# Designing a minibinder against a Bacillota phosphoesterase

The target was a phosphoesterase from Bacillota.

Target sequence: MTDSHRSGPESQPPGVSQIIIGVIADTHIPTRARTVPTPVLETFARVNLVIHAGDLTELEVLDELSRLAPVVAVAGNMDSWEVRRKLGETRLLELEGFRIGVLHGHGGYGGVEARVLAAFPEAHCIVFGHTHAPYCERHGGVLLFNPGSPTDRRRQPRASYGLLHLGREIRGEIRYLDGGD

Starting binder: MTEEEKEKKKVVKKLKKLHKDFKKSMKKHKKASSALLQLAKFLVILIEQVIFNAEDLSLKELKRFYKGFKENAKKFIKQFKKAEKKRKKKKQ

Every structure and every effect on binding described here was computed, not measured.

## Helix 3 and the end of the helix 2 contact

F65L with G68N was predicted to impair binding. In the parent, the starting design, binder F65 rested against target L62 and D63, while G68 grazed target S66 and R67. The variant could not be placed reliably, so neither change could be singled out.

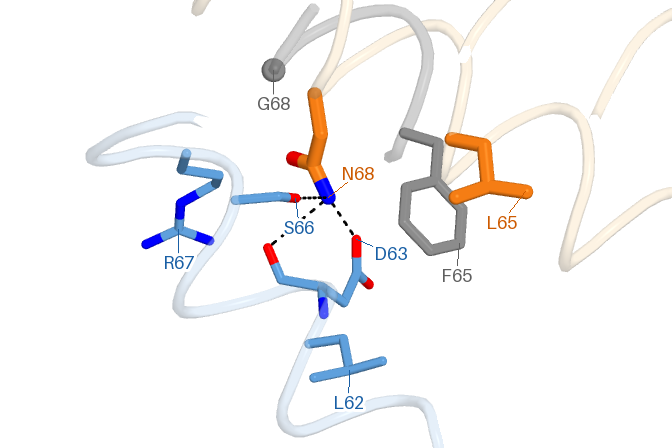
Binder changes G68N and F65L near target L62, D63, S66 and R67, with old side chains gray, new ones orange and target residues blue. The close-ups each come from a single predicted structure, whose polar contacts are dashed; the text counts only contacts that most of the models share.

For Q38E with F65R, the computed outcome against the parent was a loss. Binder Q38 had leaned on target L95 and hydrogen-bonded to the backbone of E96, and the ring at binder 65 was again removed. No dependable pose emerged.

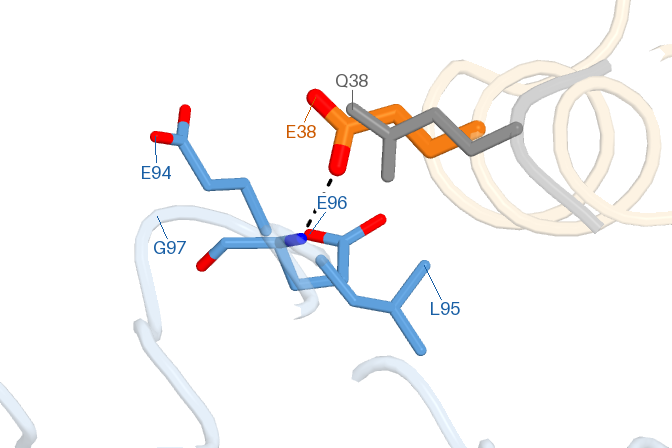
Binder change Q38E beside target E94, L95, E96 and G97.

A35V with N72A appeared to weaken modelled binding. Binder A35 had nestled against target I19 and E96, and N72 had hydrogen-bonded to the backbone of target S66. Alanine has no side-chain donor, but the uncertain placement left the cause open.

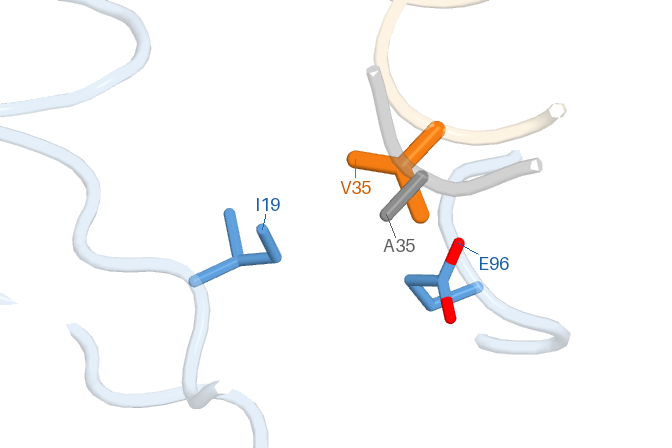
Binder change A35V beside target I19 and E96.

The D56Q, F65N variant was expected to be less able to bind. It gave up the charge pairing binder D56 with target R85 and put a small polar group where F65 had covered target L62. Its position on the target was unresolved.

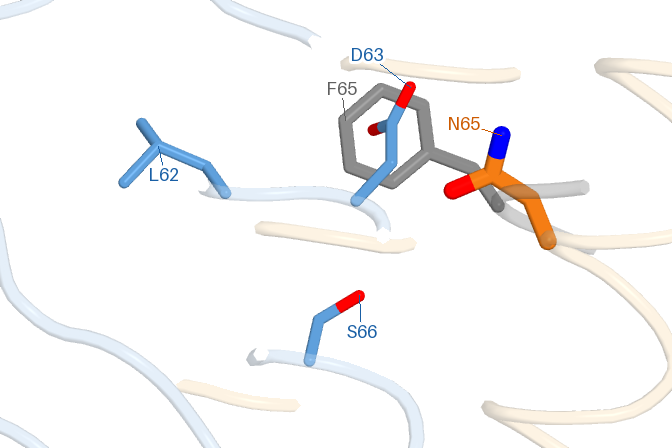
Binder change F65N beside target L62, D63 and S66.

N72M with K75A was a probable impairment in the prediction. It removed binder N72's hydrogen bond to target S66 and shortened K75, which only brushed target R67 and L68. There was no trustworthy complex to inspect.

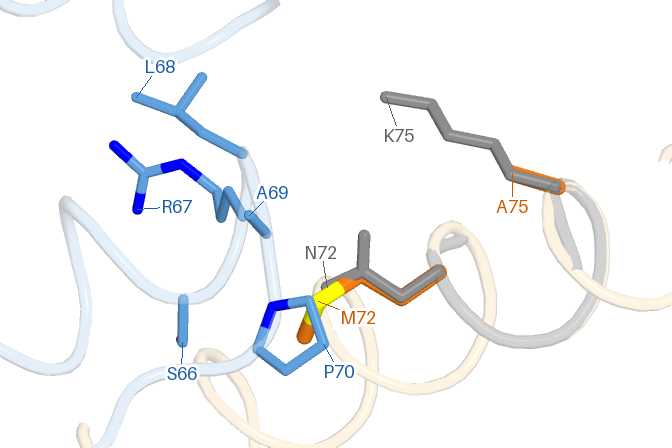
Binder changes N72M and K75A, overlaid on the parent's pose, near target S66 through P70.

For binder changes F76R and K86E, the predicted outcome was a loss. F76 had lain against target P70, a natural partner for an aromatic ring, whereas the binder's K86 had no lasting contact. Losing the ring was the likelier cause, though the pose was unreliable. The starting design remained the parent.

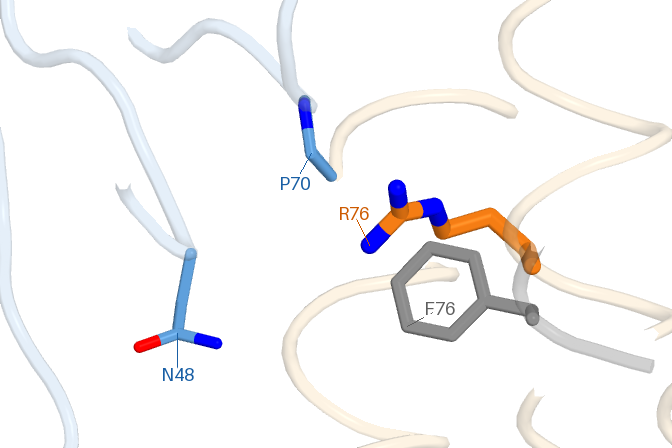
Binder change F76R beside target N48 and P70.

## The basic patch and neighbouring surfaces

I45E with N53D appeared to improve predicted binding greatly. Binder I45 had hardly reached target R91, but glutamate formed a salt bridge with it. Binder D53 stayed against target K86, as asparagine had, now with a complementary charge. Acids plausibly suited this basic surface, though their contributions were not separable. This variant became the parent.

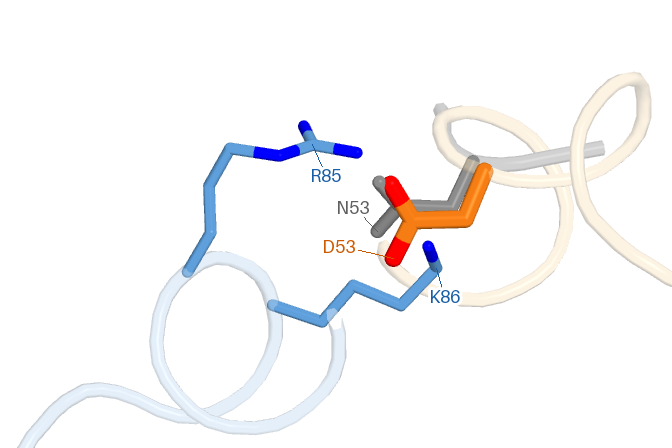
Binder change N53D beside target R85 and K86.

The Q49M, N72D variant was modelled as less able to bind. Binder M49 only skimmed target K86 and L87, adding little to glutamine's slight contact. Binder D72 still touched target A69 but lost the hydrogen bond to the S66 backbone, perhaps because a carboxylate cannot donate to a carbonyl. The parent stayed.

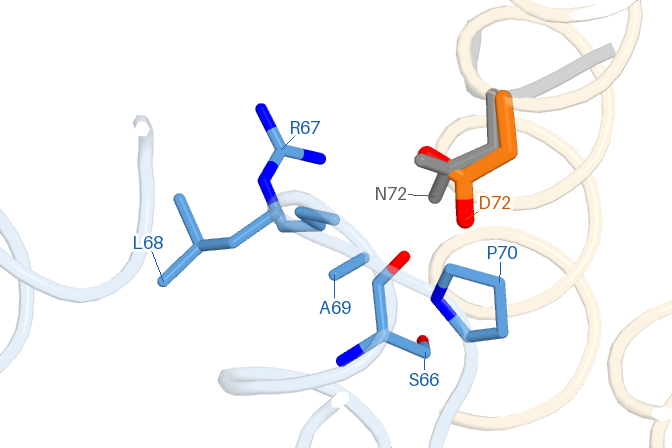
Binder change N72D beside target S66 through P70.

Q38E with E61S was predicted to be a large improvement. Binder E61 had hovered by target L59 and D63, whereas serine settled against target E60 and hydrogen-bonded to D63. Removing an acid from this acidic helix probably relieved repulsion. Binder E38 kept glutamine's contacts, despite bringing like charge near target E96. Elsewhere, binder F69 met target S66, while A35 and K75 lost hydrogen bonds. Serine was the more persuasive explanation, though never tested alone. Both changes were carried forward.

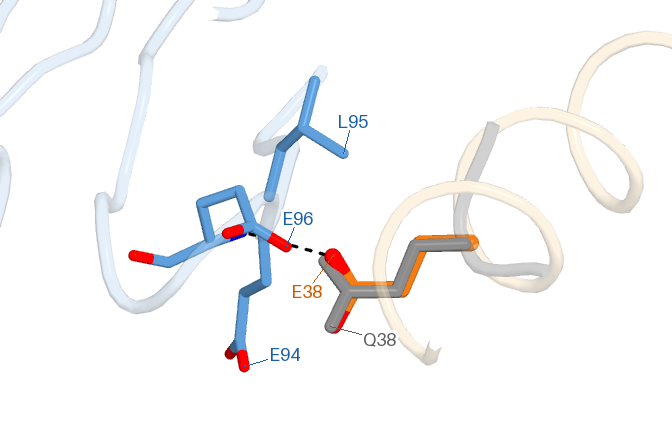
Binder change Q38E beside target E94, L95 and E96.

For D56T with G68T, the computed outcome was a large loss. Binder D56, although near the like-charged target E82, had by now formed a salt bridge with target K86, and threonine offered only a hydrogen bond. Binder T68 pressed against target S66 and R67, while L43 came off target P70. Lost charge pairing or crowding between the helices could have been responsible. Neither change was kept.

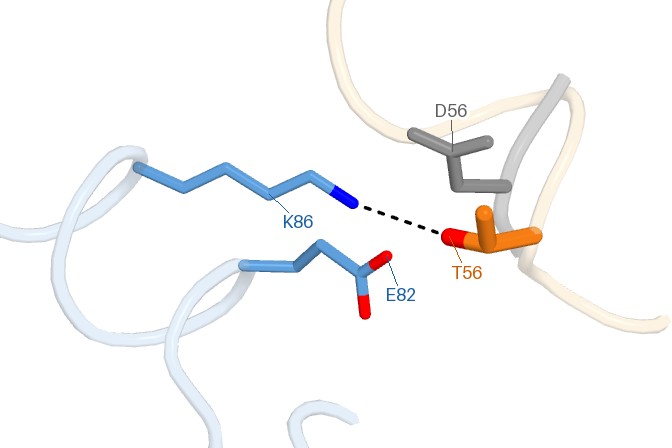
Binder change D56T beside target E82 and K86.

E45Q with F65L appeared to impair modelled binding severely. Binder Q45 reduced the salt bridge with target R91 to a hydrogen bond. Where binder F65 had spanned target L62, D63 and S66, leucine reached only D63, and binder R64 lost its salt bridge to that aspartate. Charge and ring may each have mattered, and the parent retained both.

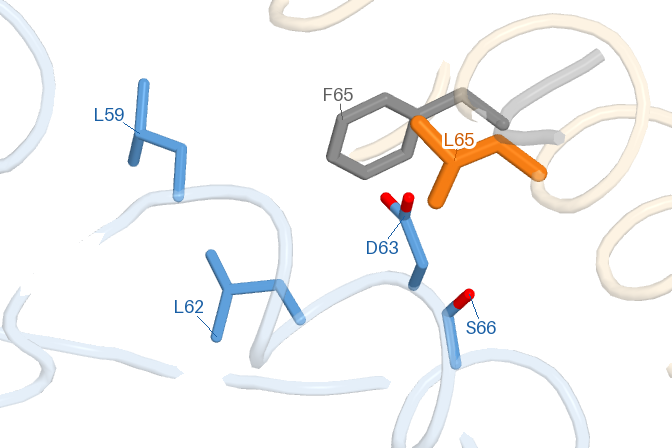
Binder change F65L beside target L59, L62, D63 and S66.

## The E96 edge and the acidic helix

The A35T, K75I variant was expected to bind less well than the parent. Binder A35 had touched target E96, and threonine added a hydrogen bond to it and contact with I19. Binder I75 lost lysine's faint contact with target L68. These contacts did not explain the decline, and the variant was set aside.

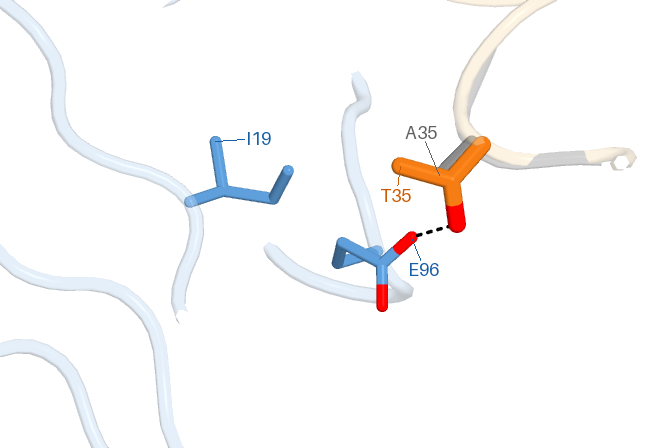
Binder change A35T beside target I19 and E96.

Q49E with F65R came out of the prediction as a large impairment. Binder 49 traded a glancing contact with target K86 for a salt bridge with R91, and R65 paired with target D63. However, arginine gave up the ring's contacts with target L62 and S66, and binder D53 and D56 lost interactions with target K86. The new ion pairs apparently could not compensate, so the parent stood.

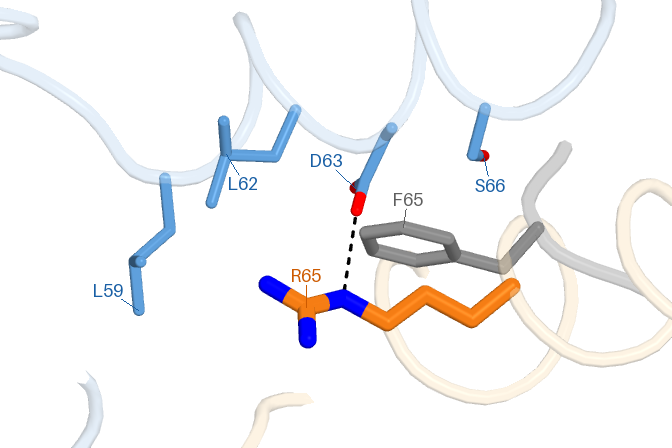
Binder change F65R beside target L59, L62, D63 and S66.

## The central strand and its adjoining loop

For Q49M with N72V, the predicted outcome was a gain. Binder M49 again merely brushed target K86 and L87. Binder V72 gave up the hydrogen bond to target S66 but fitted against R67 and A69, and binder K67 no longer sat near the like-charged target R67. That hydrogen bond was evidently dispensable. Q49M had also accompanied N72D, which suggested that compact, nonpolar valine made the difference, although the parents differed. This became the parent.

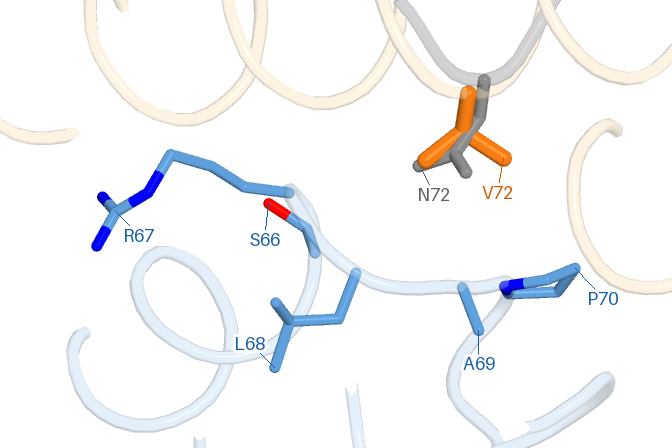
Binder change N72V beside target S66 through P70.

F42L with L46N appeared to improve computed binding. Binder L42 kept the ring's contacts with target L49 and V72 but not L93. Binder N46 stayed against target V71, like leucine before it, and added a hydrogen bond to its backbone. Binder M49 now settled on target L87, V72 reached target L68, and A35 regained its backbone bond to target E96. An amide satisfying the strand's backbone, with less bulk nearby, may have seated the binder more snugly. Both changes were kept.

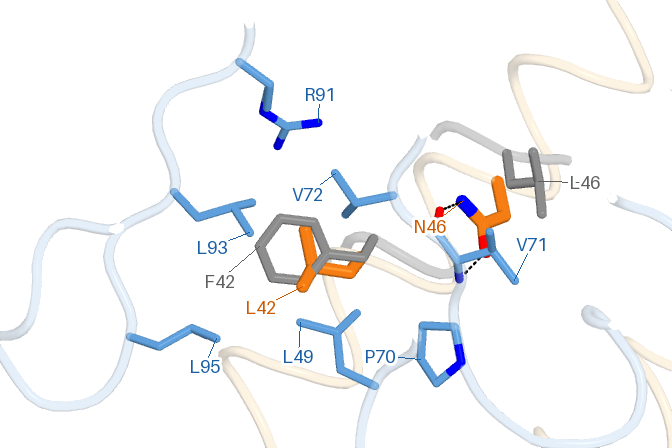
Binder changes F42L and L46N near target L49, P70, V71, V72, R91, L93 and L95.

The S61Y, K82E variant was predicted to be far less able to bind. Binder Y61 lay against target L59 and D63 but lacked serine's hydrogen bond to D63. Binder F65 came away from target L62 and D63, and D56 lost its salt bridge with target K86. Binder 82 had no persistent contact in either form, so tyrosine's bulk was the likelier cause. The parent was unchanged.

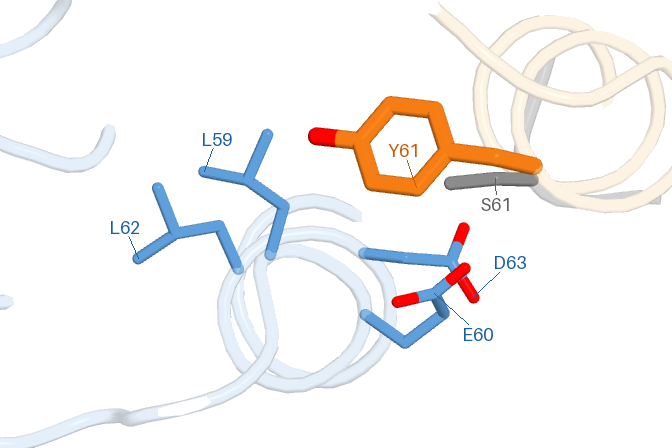
Binder change S61Y beside target L59, E60, L62 and D63.

N46I with E71Y was modelled as a large impairment. Isoleucine could not reproduce binder N46's hydrogen bond to target V71, and tyrosine added bulk where binder E71 had grazed target R67. With no credible pose, the cause remained uncertain, and the variant was dropped.

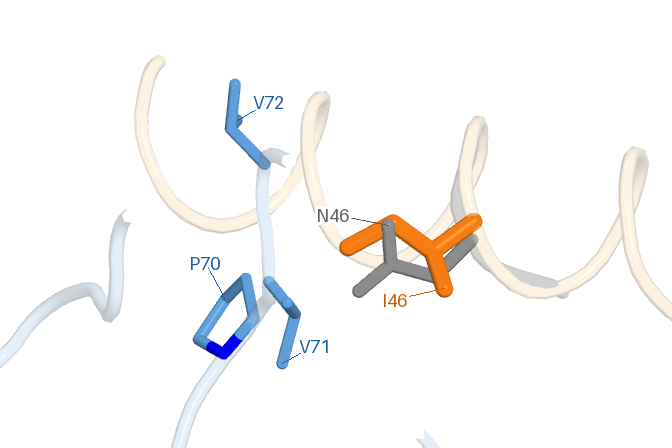
Binder change N46I, overlaid on the parent's pose, near target P70, V71 and V72.

## What this target wants from a binder

The best design overall was the F42L, L46N variant, which also carried Q38E, I45E, Q49M, N53D, E61S and N72V. It was predicted to bind far better than the start, with a confidently modelled interface.

Final binder: MTEEEKEKKKVVKKLKKLHKDFKKSMKKHKKASSALLELAKLLVENIEMVIFDAEDLSLKSLKRFYKGFKEVAKKFIKQFKKAEKKRKKKKQ

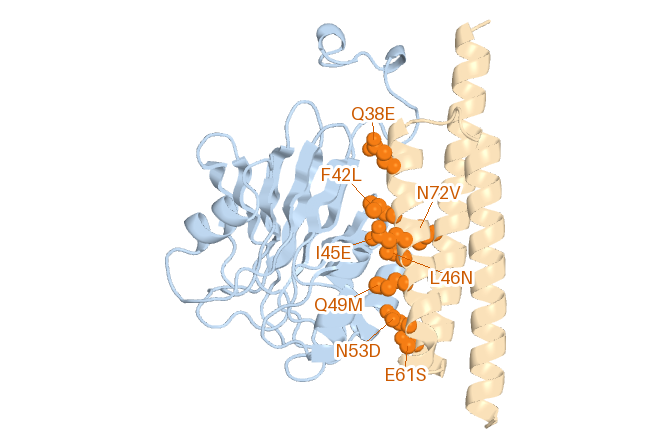
The final complex, with the target pale blue, the binder pale orange and side chains that differ from the start as orange spheres.

Changes always came in pairs, so preferences at single positions are inferences. On binder helix 2, the predictions favored leucines at 39, 42 and 43 against target I19, L95, L49, V72 and P70, and an asparagine at 46 for the backbone of target V71. They favored acids at binder 45, 53 and 56, facing target R91 and K86. Methionine at 49 and glutamate at 38 were at least tolerated, and alanine remained preferred at 35.

On binder helix 3, they favored a small hydroxyl at 61 and arginine at 64 beside target D63, valine at 72 against target R67 through A69, and phenylalanines at 65, 69 and 76 over target L62, S66 and P70.

The predictions argued against replacing F65 or F76, neutralizing binder 45 or 56, enlarging binder 35 or 68, and placing an acid or a large ring at binder 61. An added salt bridge or hydrogen bond did not guarantee better predicted binding, particularly when existing packing was lost.